The target was the CRISPR-associated endoribonuclease Cas2 from Methanobrevibacter woesei.

Target sequence: MNILIIFEMRFKQDTNILTGILDYYGFKKITETSYSTDLSNIEFKELKRKIKEKNIKKGFIMIIPLCKGCYNKIETIGKEILSENKWYVVL

Starting antibody Fv, with VH and VL each numbered sequentially: VH: QVQLVQSGAEVKKPGASVKVSCKASGYGFEDYLYHWVRQAPGQGLEWMGRILPSEGLPKYAPRLQDRVTMTRDTSTSTVYMELSSLRSEDTAVYYCARTSGQEEFYWGQGTTVTVSS VL: DVVMTQSPLSLPVTLGQPASISCKSSQSLARKFFPPPLNWFQQRPGQSPRRLIYEASNRDSGVPDRFSGSGSGTDFTLKISRVEAEDVGVYYCMQSDQAPWTFGQGTRLEIK

Backbone model:
């Protein structure tokens, strides 16, 4: 299943903890605060448990499971020049 | 600059186990992924698995998952790879590597493991 | 597992001439939100590998601009615009899209 994660963190340490876990599960960075990957059901359950165990108090984490059809319908609007030296995927 | 310093060469008999260490320099040891990659003499590279030290969470290549164990010691900034039930085919150079997303990729110097009677 | 296939496996090149190495993946590495997770490594004789290219076309830090990567989907290319003596070694592509990460067989570059 395709998983989209969007987050806002007050503290950099919480960001680093989260992004380390996301990197382990094969997430790729879309923006500084959004990541995506394809996960099995087993991996997705593990991911949710690991994130909840961190008990992050200052910020939020949005975990969005998407069906393939919905994922494929996501449109990105924006230009690559906005990310010149920090370019990621065009949104 | 990050340096990954691995333990020295090992000679083992078939059926034994080997444990290779990889000590990381720099900040943030716990939040990076550490990988193990091996290379048999005259052969290509084979990814063995990875570990996230902050969670102690390993992921193994399916071919090796019954014989490989990856651990860490956060107090010494060190990751370990242990391979059991050694065979002559396990003769290889074993590399550790560190990644941070897609942007960083660092390699250790390699550890030669020789399995012979 | 994603199978990575390189060609040629042996590449003799005249010093100062261009070189080109192909890498093909058994599955598409095209992804909706990010560049293909395709990497190129150089391994000089007796040394650890060194990453040259990540995300198919981004040069890693300190890599000379004579190295360039391109490609999409299943077909990827590493180019060296002008081969120097220090470029002798084995070149590997690797997909970092899914575990297990998998490498191509390697291309041995030699000066003829």
């Amino acid at each position: 299943m395709n998983i989209l994660i969007i987050f806002e963190m007050r503290f950099k340490q919480d960001t680093n903890i989260l992004t380390g876990i996301l990197d382990y599960y094969g997430f790729k960075k879309i923006t500084e605060t959004s990541y995506s990957t394809d996960l099995s059901n087993i991996e997705f359950k593990e991911l949710k448990r690991k994130i909840k165990e961190k008990n992050i108090k200052k910020g939020f984490i949005m975990i969005i499971p998407l069906c393939k059809g919905c994922y494929n319908k996501i449109e990105t609007i924006g230009k690559e020049i906005l990310s010149e030296n920090k370019w990621y995927v065009v949104l | 600059q990050v340096q990954l310093v691995q333990s020295g060469a090992e000679v083992k008999k078939p059926g034994a186990s080997v444990k290779v260490s990889c000590k990381a320099s720099g900040y943030g040891f716990e939040d990076y992924l550490y990988h193990w990659v091996r290379q048999a003499p005259g052969q290509g590279l084979e990814w063995m698995g990875r570990i996230l030290p902050s969670e102690g969470l390993p992921k193994y290549a399916p071919r090796l998952q019954d014989r490989v164990t990856m651990t860490r010691d956060t107090s010494t900034s060190t990751v370990y790879m242990e391979l059991s039930s050694l065979r002559s085919e396990d003769t290889a150079v074993y590399y550790c590597a560190r990644t941070s997303g897609q942007e960083e990729f660092y390699w250790g110097q390699g550890t030669t493991v020789t399995v012979s009677s | 597992d994603v199978v990575m296939t390189q060609s040629p496996l042996s590449l003799p090149v005249t010093l100062g001439q261009p070189a080109s190495i192909s890498c093909k993946s058994s599955q598409s590495l095209a992804r909706k939100f990010f560049p293909p997770p395709l990497n190129w490594f150089q391994q000089r004789p007796g040394q650890s590998p060194r990453r040259l290219i990540y995300e198919a076309s981004n040069r890693d830090s300190g890599v000379p601009d004579r190295f360039s990567g391109s490609g999409s989907g299943t077909d990827f290319t590493l180019k060296i615009s002008r081969v120097e003596a220090e470029d002798v070694g084995v070149y590997y592509c690797m997909q970092s899209d899914q575990a297990p990460w998998t490498f191509g067989q390697g291309t041995r570059l030699e000066i003829k």

Every structure here was predicted by computer, and every outcome was computed from the modelled interface rather than measured.

The first round changed VH Leu52 to Val and VL Phe34 to Gln. The leucine had rested against target Gly20, Ile21 and Tyr24, and the phenylalanine against target Lys28. Predicted affinity for the target worsened sharply. The variant could not be placed reliably on Cas2, so there were no new contacts to inspect. Both substitutions removed nonpolar surface, and either could have been responsible. The starting design remained the parent, the best design so far.

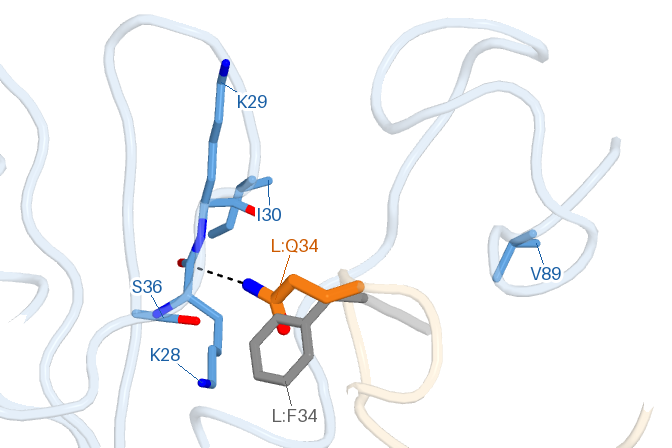
VL Phe34 to Gln, with the old side chain in gray, the new one in orange, and target Lys28, Lys29, Ile30 and Ser36 in blue. Throughout, dashed lines are the polar contacts of just the one model drawn; the text counts only contacts that most of the models share.

Round two changed VH Leu57, which lay against target Tyr24 and Lys50, to Val, and VL Pro35, which had no steady partner, to Ala. What we got was a steep decline in predicted binding, with no dependable placement on the target. Since only the leucine had been making steady contacts, it was the likelier cause.

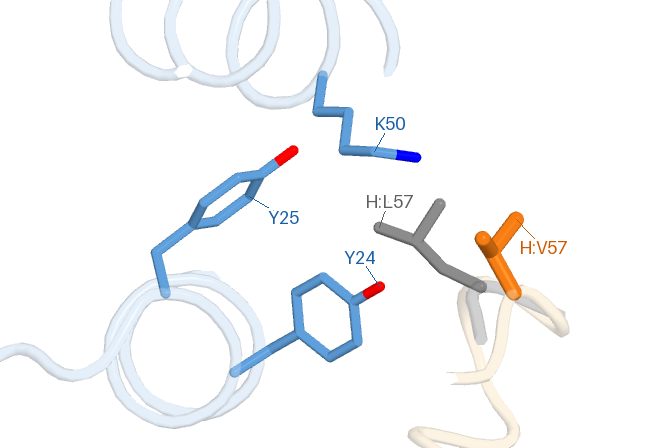
VH Leu57 to Val, beside target Tyr24, Tyr25 and Lys50.

Next came VH Leu33 to Lys with VL Lys32 to Ser. The leucine had touched target Asp23 and Tyr24. The original lysine had lain along target Tyr71, Asn72 and Ile74, hydrogen bonding to the backbone of the latter two. Following these substitutions, the modelled complex was far less stable, and its geometry was uncertain. Burying a charge may have been costly, as may shortening a side chain that reached the target's backbone.

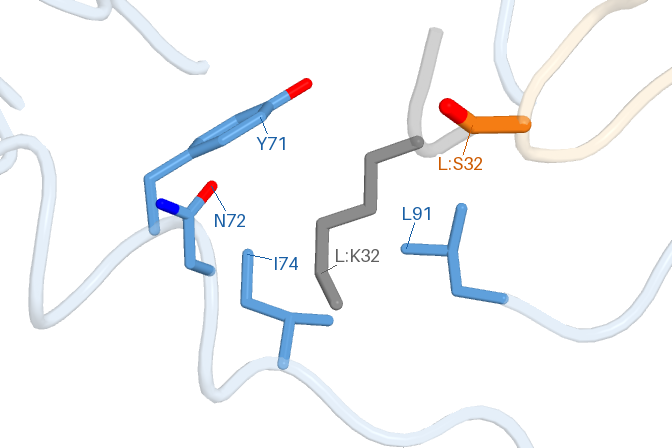
VL Lys32 to Ser, near target Tyr71, Asn72 and Ile74.

Round four took VH Leu52, from its seat on target Gly20, Ile21 and Tyr24, to Phe, and VL Lys32, the partner of target Tyr71, Asn72 and Ile74, to Gly. With those changes, predicted binding went down a long way, and no trustworthy arrangement emerged. The ring may have crowded the target helix, while glycine had no side chain to replace the lysine's bonds.

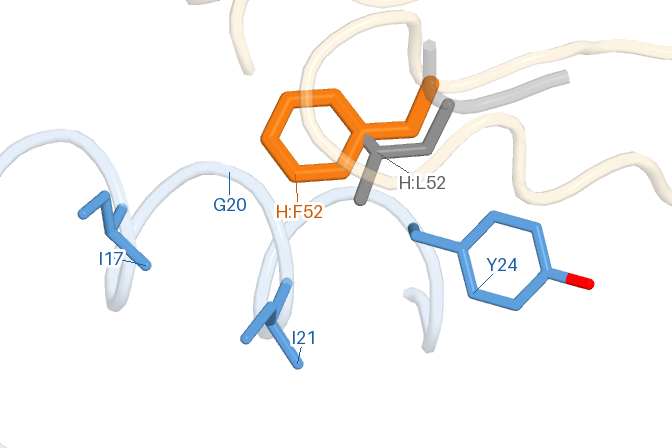
VH Leu52 to Phe, with target Ile17, Gly20, Ile21 and Tyr24.

In round five, VH Leu52, on that same helical patch, went to Gly, and VH Thr99, which only grazed target Asp23, went to Arg. Relative to the parent, computed affinity decreased greatly, leaving no reliable contacts to read. Smaller and larger replacements for VH Leu52 had now fared badly. That suggested a close fit, although each had come with a second substitution.

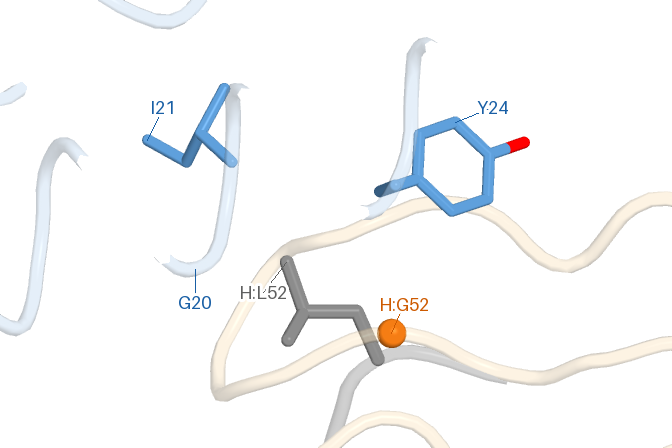
VH Leu52 to Gly, overlaid on the parent's pose, with target Gly20, Ile21 and Tyr24.

Round six made a single substitution, VH Leu57 to Arg, at the contact with target Tyr24 and Lys50. The takeaway was that predicted binding deteriorated severely. The binding mode became unclear, but this time the loss belonged to one position. Arginine plausibly brought a positive charge too near target Lys50, where a nonpolar side chain had fitted.

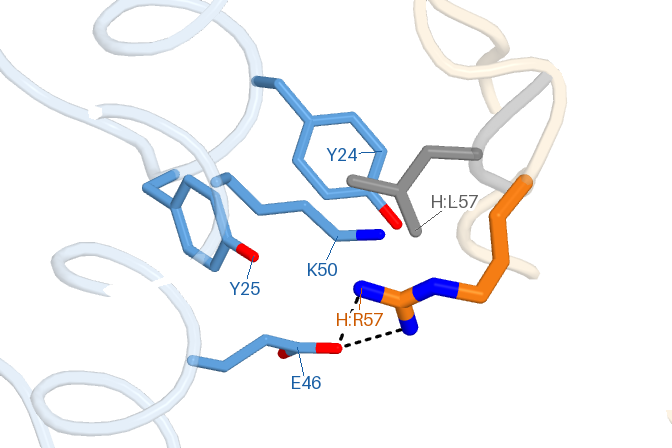
VH Leu57 to Arg, among target Tyr24, Tyr25, Glu46 and Lys50.

Round seven changed VL Pro35, which had no lasting contact with the target, to Leu. Predicted affinity was about the same. The leucine brushed target Leu82, while VH Glu55 lost its packing against target Ile21. This position seemed to tolerate a larger side chain without profiting from it, and the parent was kept.

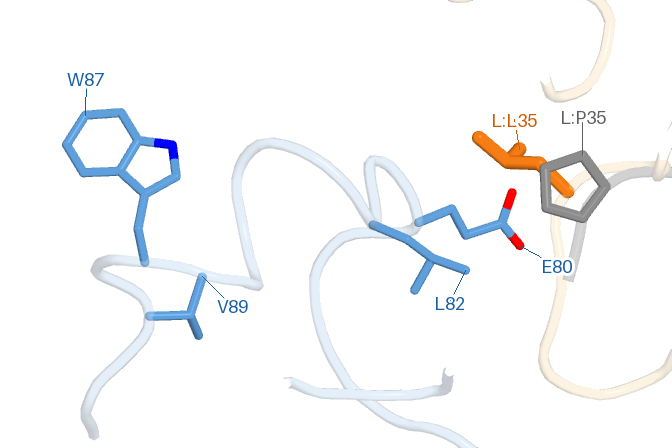
VL Pro35 to Leu, near target Glu80, Leu82, Trp87 and Val89.

Round eight tried VH Leu57 to Val on its own, again at target Tyr24 and Lys50. The result was a large drop in predicted binding, with no convincing placement. This substitution was therefore enough to account for round two. Valine is also nonpolar, but it is shorter and branches nearer the backbone, so reach and shape probably mattered here.

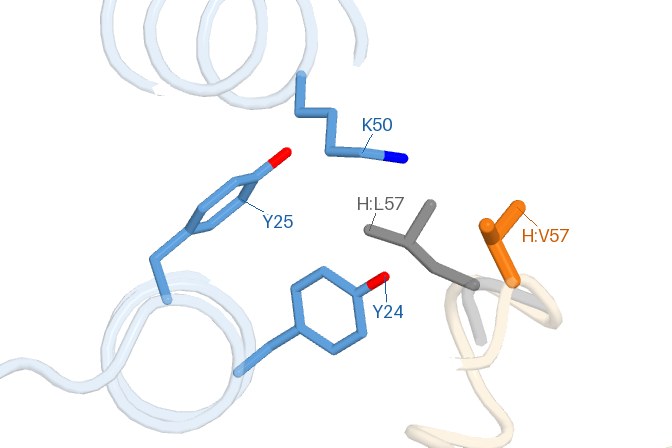
VH Leu57 to Val, with target Tyr24, Tyr25 and Lys50.

Round nine paired VH Leu33 to Arg with VL Phe33 to Lys. The leucine had met target Asp23 and Tyr24, and the phenylalanine had nestled among target Ile30, Tyr71, Ile74 and Thr76. Afterwards, the complex was predicted to be much less stable, and its structure was in doubt. Both substitutions put charge where nonpolar packing had been, a likely cost even with target Asp23 nearby.

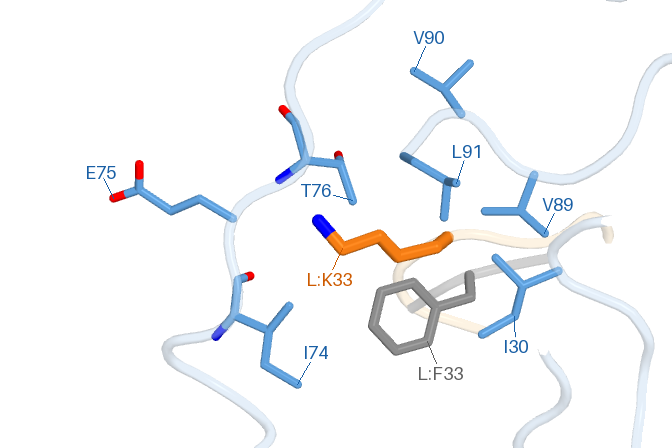
VL Phe33 to Lys, overlaid on the parent's pose, near target Ile30, Ile74 and Thr76.

Round ten changed VH Thr99, at the edge of target Asp23, to Gln, and VL Phe33, on the patch around target Ile30 and Ile74, to Ser. Modelled binding went down heavily, and no interface could be trusted. A small polar serine may have left that greasy patch uncovered, though the glutamine could also have contributed.

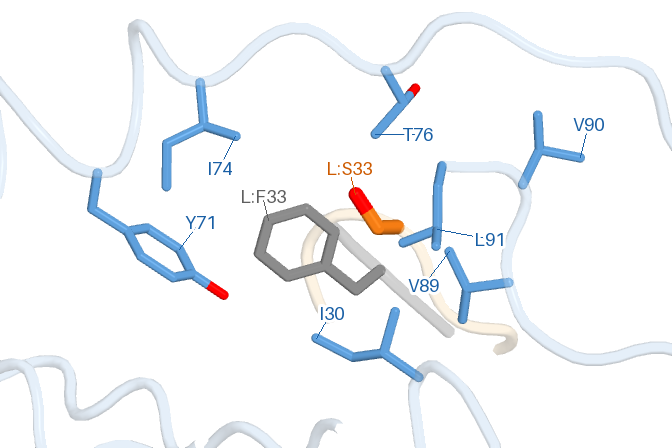
VL Phe33 to Ser, overlaid on the parent's pose, with target Ile30, Tyr71, Ile74 and Thr76.

In round eleven, VH Gly101, whose backbone hydrogen bonded to target Asp23, went to Asn. Against the parent, predicted affinity was essentially maintained. The bond gave way to glancing contacts with target Thr19, Asp23, Lys29 and Tyr35, which perhaps made up for it. The glycine stayed.

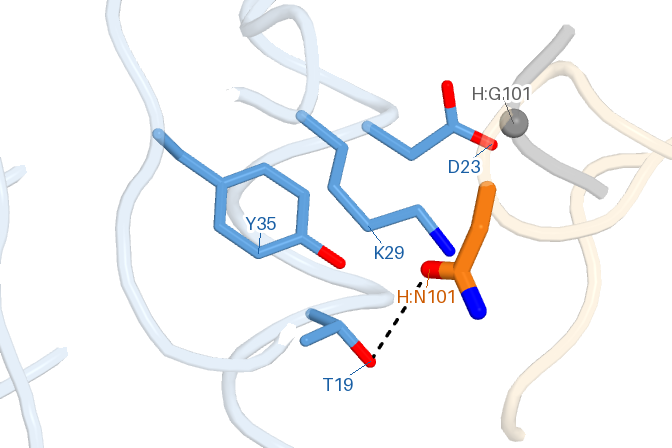
VH Gly101 to Asn, among target Thr19, Asp23, Lys29 and Tyr35.

Round twelve combined VH Leu57 to Ile, at target Tyr24 and Lys50, with VL Lys32 to Leu, at target Tyr71, Asn72 and Ile74. The upshot was that computed binding deteriorated badly, with no credible docking. Isoleucine shares valine's early branch, and leucine cannot make lysine's side-chain hydrogen bonds, so either was a plausible cause.

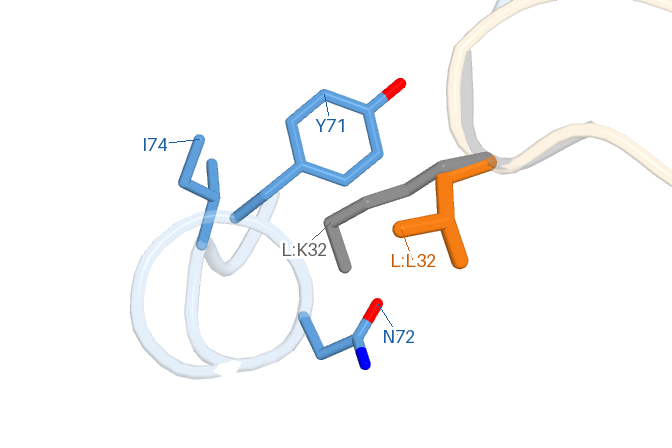
VL Lys32 to Leu, overlaid on the parent's pose, beside target Tyr71, Asn72 and Ile74.

Round thirteen, still working from the starting design, changed VH Ser100, in faint contact with target Asp23, to Lys. Predicted affinity improved, and this variant became the parent. The lysine also only skimmed target Asp23, so the contacts did not explain the gain. Longer-range attraction between the opposite charges was one possibility.

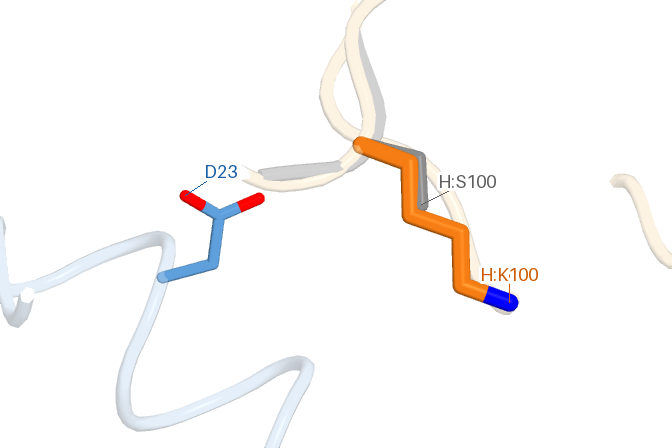
VH Ser100 to Lys, with target Asp23.

Round fourteen introduced VL Phe33 to Leu and VL Asn58 to Lys. In this parent, the phenylalanine sat against target Ile30, Tyr71 and Ile74, and the asparagine just reached target Lys86. What we got was a large improvement in predicted binding, and both were carried forward.

The leucine kept those partners and added target Ser36, while the new lysine made no consistent contact. Elsewhere, VH Gln102 gained a hydrogen bond to the backbone of target Lys29, the backbone of VL Lys32 bonded to target Tyr71, and VL Pro37 settled against target Lys28. A smaller side chain that was still nonpolar may have let the loops sit closer, but neither substitution was tested alone.

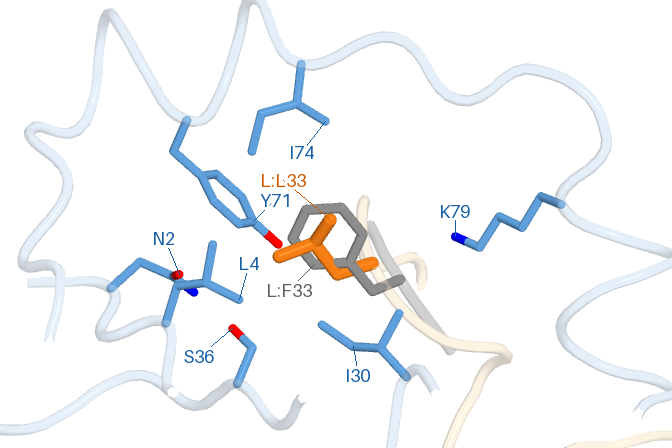
VL Phe33 to Leu, among target Ile30, Ser36, Tyr71 and Ile74.

Round fifteen changed VH Asp31 to Tyr and VH Gln102 to Tyr. The aspartate had touched target Asn16, and the glutamine had leaned on target Lys28 while bonding to the backbone of target Lys29. Following the pair, the modelled complex was about equally stable, so the parent stood. VH Tyr31 hydrogen bonded to target Gln13 and covered target Asn16 and Ile17. VH Tyr102 lay against target Lys29 without the backbone bond, and VL Leu33 lost target Ser36. Gains at one site may have cancelled losses at the other.

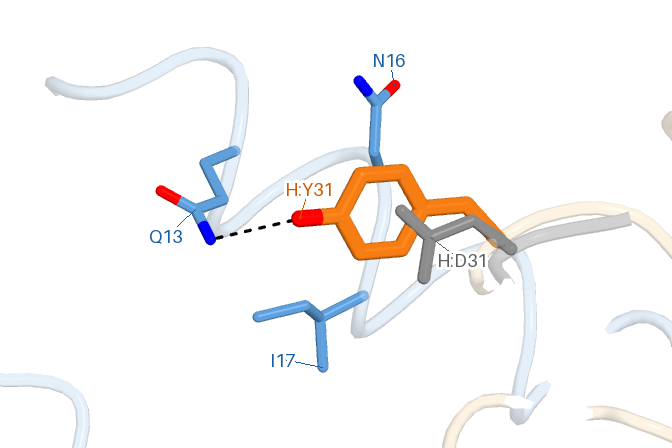
VH Asp31 to Tyr, with target Gln13, Asn16 and Ile17.

Round sixteen again changed VH Asp31, next to target Asn16, to Tyr, this time with VH Pro58 to Thr. The proline's backbone had hydrogen bonded to target Tyr24. With this pair, predicted binding went up, and both were kept. The new tyrosine made the same contacts as in the previous round, and the threonine preserved the backbone bond. The tyrosine's wider reach was an attractive explanation, though replacing the proline might also have helped the loop settle.

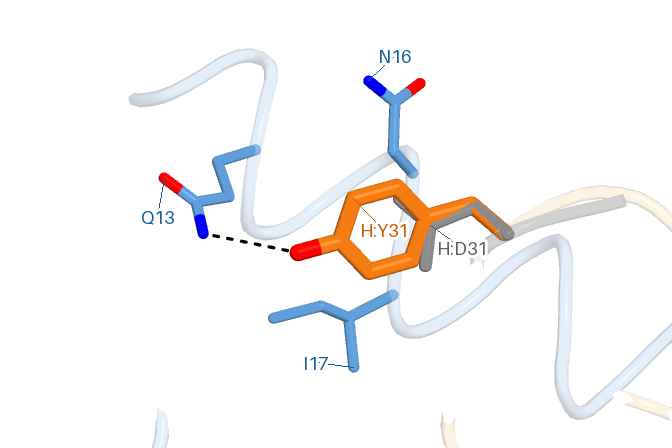
VH Asp31 to Tyr, beside target Gln13, Asn16 and Ile17.

That variant was the best overall, with predicted binding far better than at the start and a confidently modelled interface. It carried VH Asp31 to Tyr, Pro58 to Thr and Ser100 to Lys, along with VL Phe33 to Leu and Asn58 to Lys. In its model, VH Lys100 hydrogen bonded to target Thr19, and VH Glu103 formed a salt bridge with target Lys29.

Final design: VH: QVQLVQSGAEVKKPGASVKVSCKASGYGFEYYLYHWVRQAPGQGLEWMGRILPSEGLTKYAPRLQDRVTMTRDTSTSTVYMELSSLRSEDTAVYYCARTKGQEEFYWGQGTTVTVSS VL: DVVMTQSPLSLPVTLGQPASISCKSSQSLARKLFPPPLNWFQQRPGQSPRRLIYEASKRDSGVPDRFSGSGSGTDFTLKISRVEAEDVGVYYCMQSDQAPWTFGQGTRLEIK

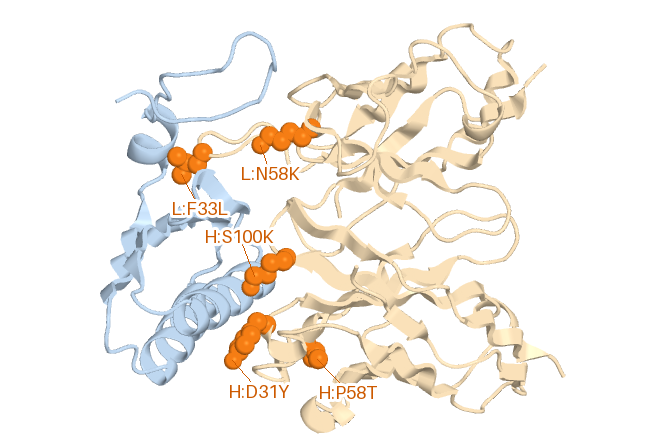
The whole final complex, with the target in pale blue, the binder in pale orange, and side chains that differ from the start as orange spheres.

So what did this target want? The predictions favored leucines at VH 33, 52 and 57, gathered around target Tyr24 and its helix. The evidence was firmest at VH 57, where valine and arginine were each very costly alone. Along the same helix, they favored lysine at VH 100 and, less certainly, tyrosine at VH 31. An acidic VH Glu55 paired with target Lys50 and Lys54, though it was never varied.

On the VL side, where the evidence came from paired substitutions, the predictions favored lysine at 32 to reach the backbone of target Asn72 and Ile74, leucine at 33 against target Ile30 and Ile74, and phenylalanine at 34 against target Lys28. They argued against putting charged or small polar residues at the nonpolar contacts, reshaping the VH leucines, or giving up the hydrogen bonds of VL Lys32.